Client: The surface my nanobody covers on CutA, a divalent-cation tolerance protein from an Opitutae bacterium, spans two helical stretches and their neighboring loops.

The target is: MKHRIGIGITTCPDENAALEIVESLLRSNLIACGQVEGPLKSIYRWDGRLNRETEWKVTLKFKLSNLDDLGVKMREIHPYDVPQWVAWDAEASEEYGKWVDDPTEKG

The starting binder is: QVQLVESGGGSVQAGGSLRLSCAASGRKRKARAMAWFRQAPGKERENVAVIKWILGDTYYAESVKGRFTISRDNAKNTVYLQMNSLKPEDTAVYYCAALYDSNADTLLEEGYEYWGQGTQVTVSS

Predicted complex (target, then binder):
Amino acid sequence: MKHRIGIGITTCPDENAALEIVESLLRSNLIACGQVEGPLKSIYRWDGRLNRETEWKVTLKFKLSNLDDLGVKMREIHPYDVPQWVAWDAEASEEYGKWVDDPTEKG
Amino acid sequence: QVQLVESGGGSVQAGGSLRLSCAASGRKRKARAMAWFRQAPGKERENVAVIKWILGDTYYAESVKGRFTISRDNAKNTVYLQMNSLKPEDTAVYYCAALYDSNADTLLEEGYEYWGQGTQVTVSS
């Protein structure tokens, strides 16, 4: 049986903020893991202007049923007033997906 | 540009309580840490309490541990200092400060980039 998990992404103003978001979400048992990558260039239109910023990207893997609670927590802790938060479901290998659903114990 | 607005200061008898508030505005992002400092007449300004925004970790000066609590309201971008069992030696101007620099030490005054005007707390015997 194929296993479905949640994938979520956000961006942060610096590496420390990105790492702290992952740690906060792990402490809350809302995610199995997160990856931080950067620096990256973000280009977007806001307030009628073209903006360019350097950011760090966070990618999260989580039990799909946590999606709503994760969104609430992300809004609470994220350093931006209006942060990016985009999530989708994905097929995972059976063993990895089982770990994502219950990562708090060894094996 | 960050603006910090303090409120809640005043006069109280020893043993009493006060709650200070500090609302932050002016940036699209929250500070990495918010802190309360205080300065009594004739003394240097000292760190009283710190809260890191994302992790929620806190620090307290030894002189206030167990009596003061720093907390935050995510929805209001506001931090609080609940001050219980107040003593005359707590009399001071209390300042709210915000730190954004990812490399600065959150316990040291020089890392704090933005400061409120201060609010007077007076504790009478």

Consultant: The structures and binding effects here are all computed, with no experiment behind them. Each design is compared with the current lead, initially your starting binder.

Client: Binder I54, in CDR2, nestles against target A17, E20, I21, I77 and P79. Is the I54Y version a better binder?

Consultant: No, it is predicted to be far poorer. No reliable pose emerges, but tyrosine's ring may be too bulky for this largely nonpolar patch.

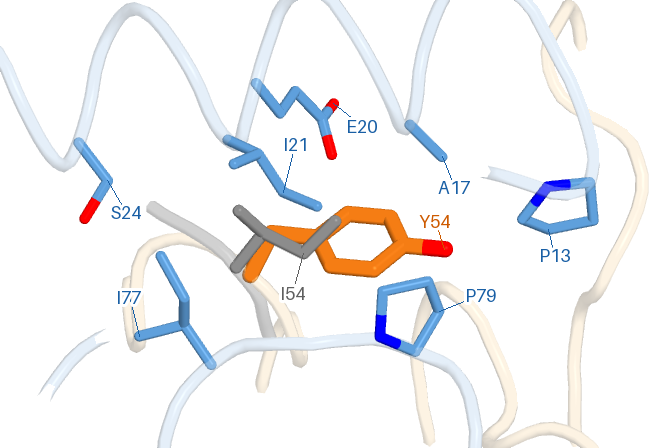
I54Y near target A17, I21 and I77, with the old side chain gray, the new one orange and target residues blue. These views use one predicted model apiece and draw its polar contacts as dashes; a bond that most other predictions lack is treated as absent in the text.

Client: Binder L55 rests on target E20, E23 and S24, while binder S102, in CDR3, contacts target N16. What does I54V/L55R/S102Y do to affinity?

Consultant: It lowers predicted affinity sharply. Valine may underfill isoleucine's space, but the placement is uncertain and the swaps cannot be separated.

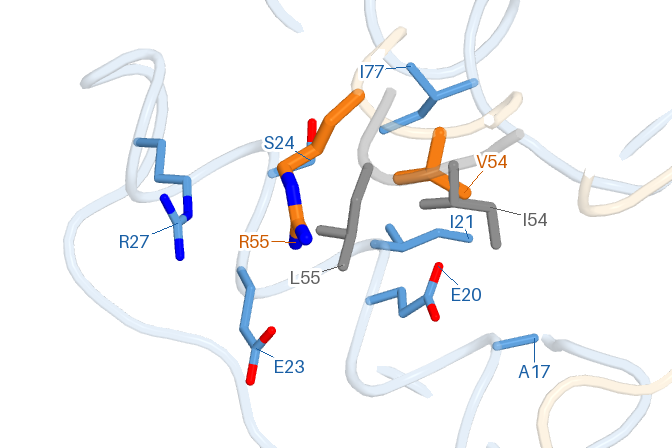
I54V and L55R near target E20, I21 and S24.

Client: Does I54L, which keeps a hydrocarbon at that nonpolar patch, improve binding?

Consultant: No, modelled binding is much worse, with no dependable pose. Leucine matches isoleucine's size but branches differently, so shape probably matters.

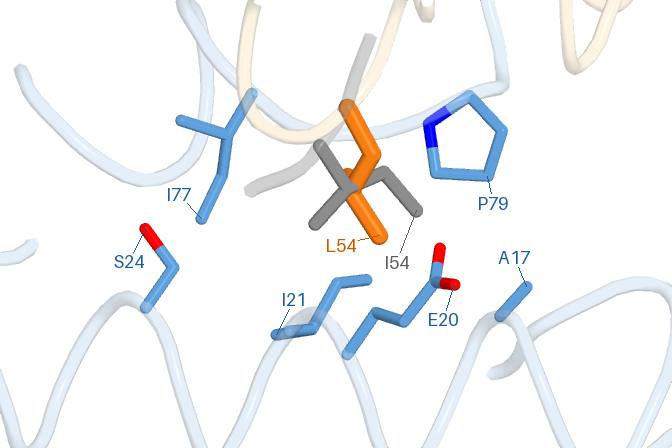
I54L near target A17, I21 and I77.

Client: Binder K28, in CDR1, shares a backbone hydrogen bond with target D81. Would changing it alongside the CDR2 pair, as K28V/I54H/L55T, be a step backward?

Consultant: Yes, a large one in the predictions. The arrangement is unresolved, though the more polar histidine and threonine plausibly sacrifice hydrophobic packing.

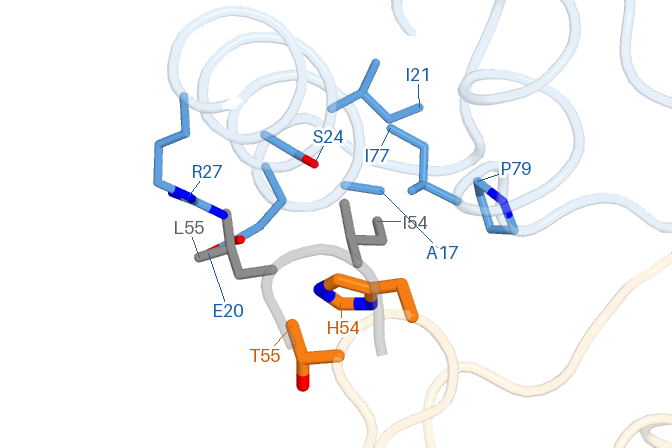
I54H and L55T near target E20, I21 and S24.

Client: Is I54W, on that same patch, a gain, a loss or neutral?

Consultant: A predicted loss. It falls less than tyrosine or leucine, so bulk alone cannot explain the pattern, and there is no trustworthy pose to consult.

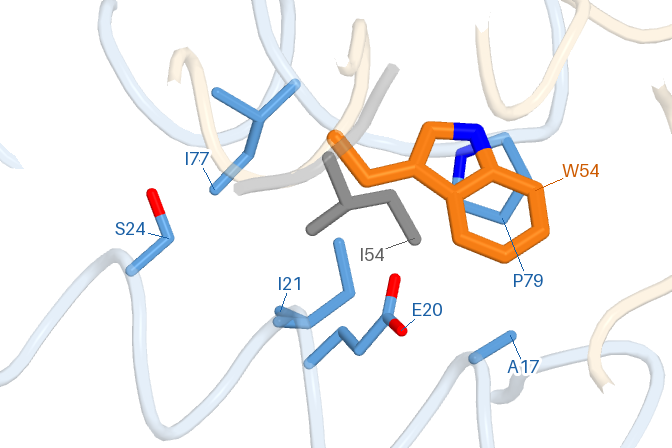
I54W near target I21, I77 and P79.

Client: Binder R29 lies against target P13 and Y80 and forms a salt bridge with D14. Would R29Y/I54K/L55V bind more strongly or weakly?

Consultant: Far more weakly, by prediction. Its contacts are uncertain; burying lysine's charge and giving up the salt bridge could both contribute.

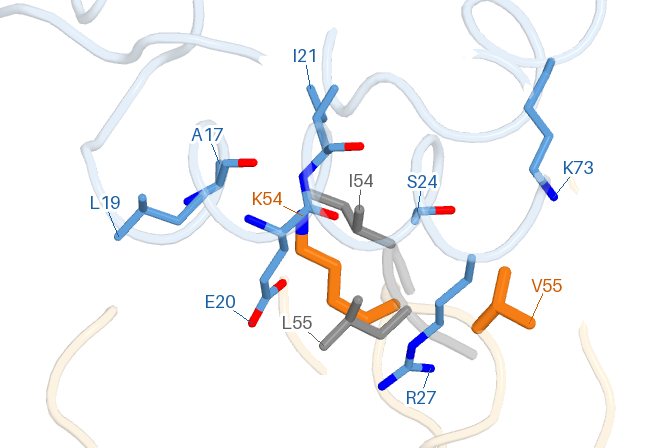
I54K and L55V laid onto the earlier design's pose, near target E20, I21 and S24.

Client: I54E/L55A/S102R changes the helix-packing pair and the contact with target N16. Is that a better binder?

Consultant: No, it is expected to be much poorer, and finds no convincing placement. Glutamate near target E20 may be repelled, and alanine offers little packing.

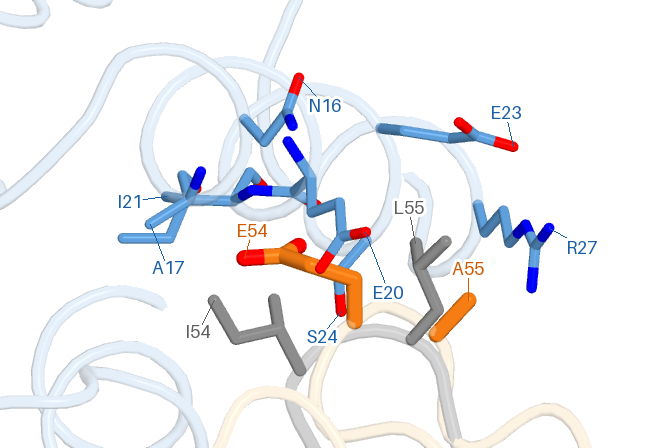
I54E and L55A laid onto the earlier design's pose, near target A17, E20 and S24.

Client: Binder N103, in CDR3, has no lasting target contact. What does N103K do to affinity?

Consultant: It raises predicted affinity, making this the current lead. Lysine makes no lasting contact either, and binder S102 stops packing against target N16, so the contacts don't explain the gain.

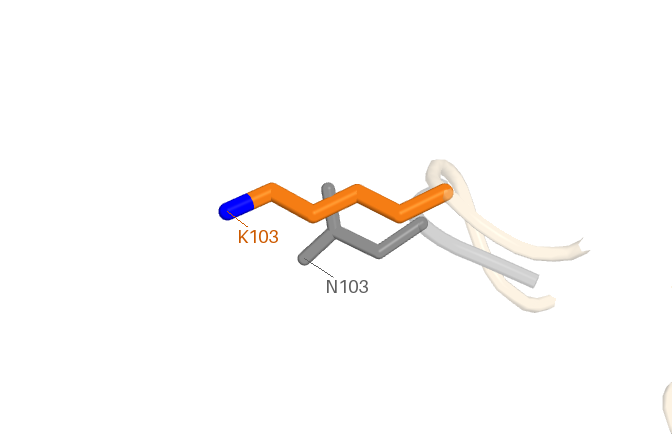
N103K, with no target residue close enough to draw.

Client: Binder K30 bonds backbone to backbone with target P79 and pairs with D81's charge; binder W53 grazes target E76, I77 and H78. With N103K kept, does K28P/K30G/W53F improve binding?

Consultant: No, computed binding drops steeply. Binder G30 keeps the backbone bond without the salt bridge, while P28 and F53 make no persistent contact. Binder R29 shifts toward target R75 and D81, and binder I54 leaves target P79. A disturbed grip on that target loop may be responsible.

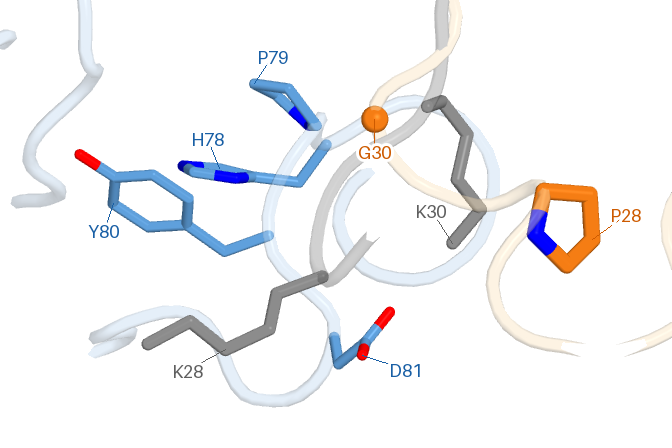
K30G and K28P near target P79, Y80 and D81.

Client: In the current lead, binder K28 bonds to target D81 and binder R29 rests on target P13. Would K28N/R29S/W53M be a step backward?

Consultant: Yes, predicted binding worsens. Binder N28 and S29 only brush the target, and M53 has no steady contact. Binder K30 trades its salt bridge for a bond to target H78's backbone, probably a poor exchange.

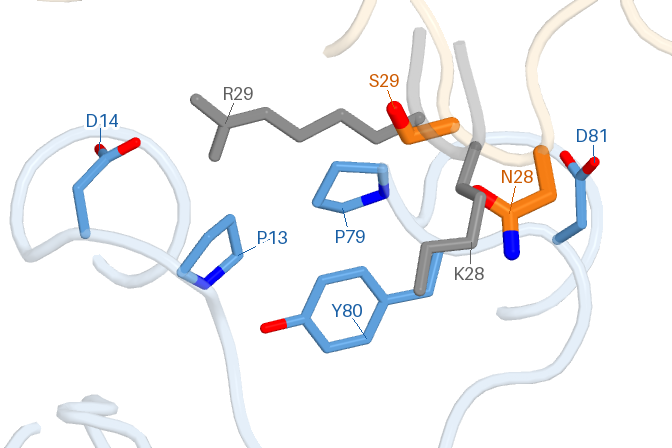
K28N and R29S near target P13, P79 and D81.

Client: Binder R32 skims target N16 and E20, while binder Y100 has no stable contact. How would you label R29I/R32F/Y100W?

Consultant: Neutral, as modelled. Binder I29 packs against target P13 and Y80, binder F32 and K52 engage target E20, and binder S102 gains hydrogen bonds. Binder W100 stays uninvolved. Losing binder K28's backbone bond and I54's contact with target P79 may offset the additions.

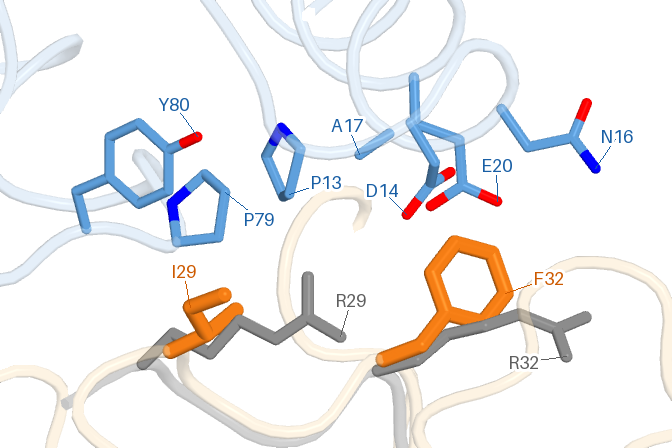
R29I and R32F near target P13, E20 and Y80.

Client: K30R/I54P/L55F alters the residues holding target D81 and the helix around I21 and S24. Stronger or weaker?

Consultant: Much weaker in the predictions, with no settled pose. Proline could distort CDR2, including binder I54's backbone bond to target S24 in the current lead, but its effect isn't isolated.

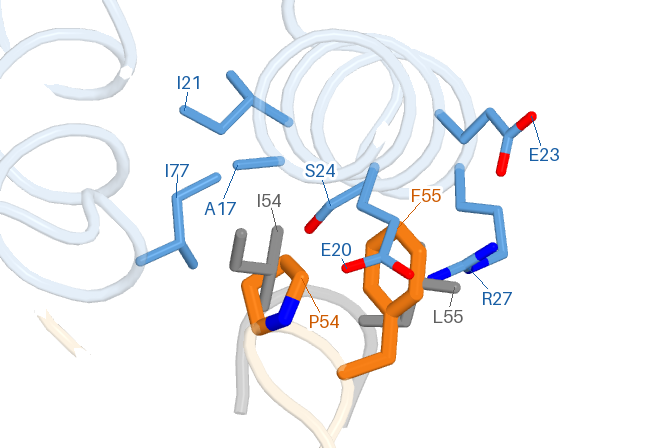
I54P and L55F near target E20, I21 and S24.

Client: Binder E109 has no regular target contact. Is K30R/R32Y/E109P, which also changes residues facing target D81 and E20, a better binder?

Consultant: No, it is predicted to be on par. Binder R30 keeps the salt bridge and reaches the backbone of target H78 and Y80. Binder Y32 and K52 engage target E20, but binder I54 loses target P79, perhaps cancelling any benefit.

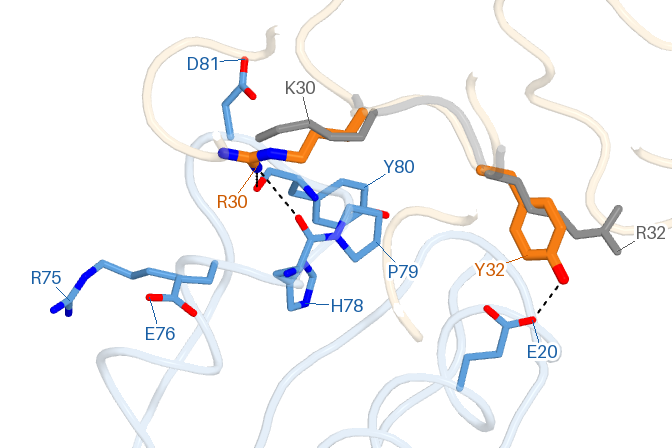
K30R and R32Y near target E20, H78 and D81.

Client: What does K30P do to affinity, given lysine's bonds to target P79 and D81?

Consultant: It greatly lowers computed affinity and leaves the pose uncertain. Proline lacks both a charge and a backbone NH, so it probably forfeits both interactions.

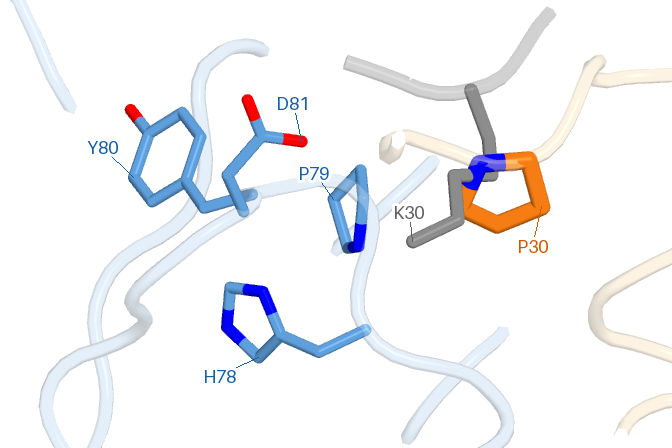
K30P near target P79, Y80 and D81.

Client: Does R32Y alone, replacing that light touch on target N16 and E20, improve binding?

Consultant: No, predicted binding stays about the same. Tyrosine packs against target E20 and hydrogen-bonds to it, and binder K52 adds a salt bridge there. These bonds may only repay the cost of displacing water.

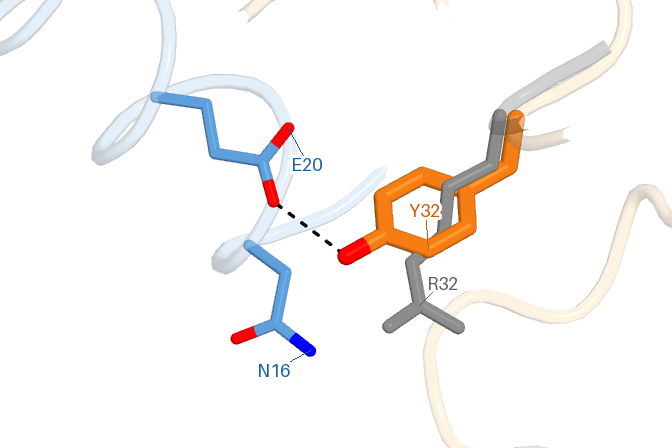
R32Y near target N16 and E20.

Client: Binder G56, in CDR2, makes no sustained contact. Would K30R/R32Y/G56E be a step backward?

Consultant: No, a predicted step forward, and it becomes the current lead. Binder R30 keeps lysine's bonds and packs against target P79, while binder Y32 and K52 hold target E20. Binder framework residues R72 and N74 gain bonds to the backbone of target E76 and R75, respectively. Binder E56 has no steady contact; it may help indirectly, but no design isolates it.

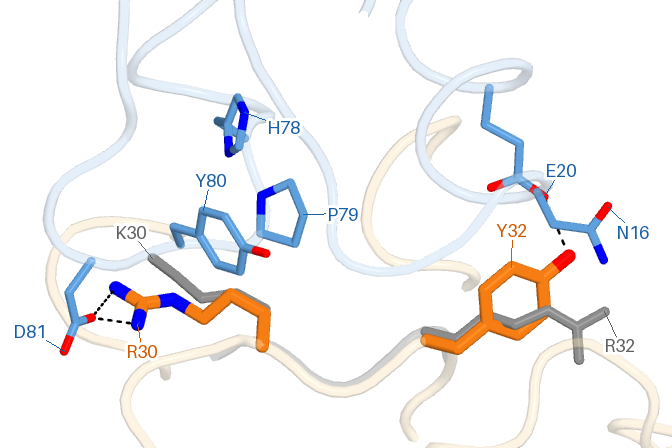
K30R and R32Y near target E20, P79 and D81.

Client: Binder I54 still sits against target A17, E20, I21, I77 and P79. In this lead, is I54L a gain, a loss or neutral?

Consultant: A large predicted loss, again without a reliable pose. The added contacts apparently cannot make up for isoleucine's fit.

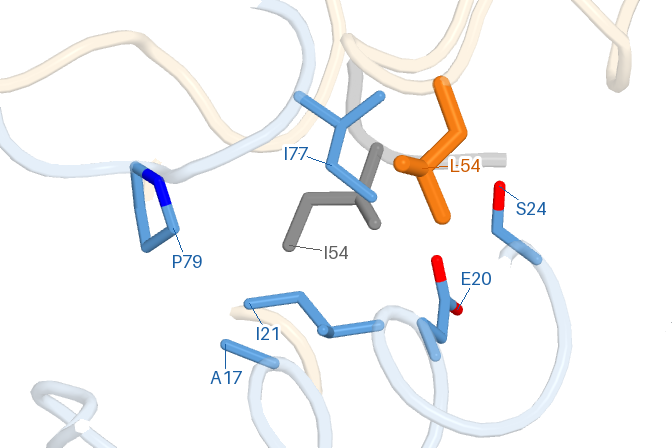
I54L near target I21, I77 and P79.

Client: Which design is best overall?

Consultant: The one carrying K30R/R32Y/G56E/N103K. It is predicted to bind far better than the start, with moderate confidence in its interface.

Its sequence is: QVQLVESGGGSVQAGGSLRLSCAASGRKRRAYAMAWFRQAPGKERENVAVIKWILEDTYYAESVKGRFTISRDNAKNTVYLQMNSLKPEDTAVYYCAALYDSKADTLLEEGYEYWGQGTQVTVSS

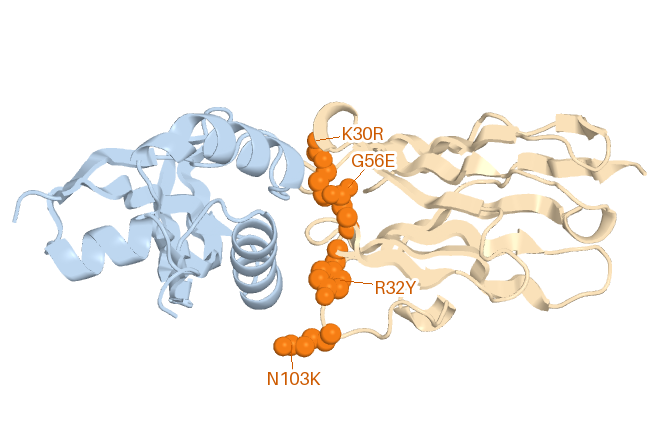
The final complex, with the target pale blue, the binder pale orange and side chains that differ from the start as orange spheres.

Client: What does this target want from a binder?

Consultant: The predictions favor isoleucine at binder position 54, against target A17, I21, I77 and P79. Beside it, binder L55 covers the helix and D57 pairs with target R27, though neither is tested alone. At binder position 30, they favor lysine or arginine, offering a backbone bond to target P79 and a positive charge for D81. Binder position 29 seems to suit a side chain that reaches target P13 and Y80.

An aromatic at binder position 32 fits against target E20 without a predicted gain by itself. Binder K103 is favored, as is E56 with its accompanying swaps, although neither makes steady contact. The changes to avoid are replacing binder I54, even with leucine, putting proline at position 30, and combinations that loosen CDR1's hold on the target loop from P79 to D81.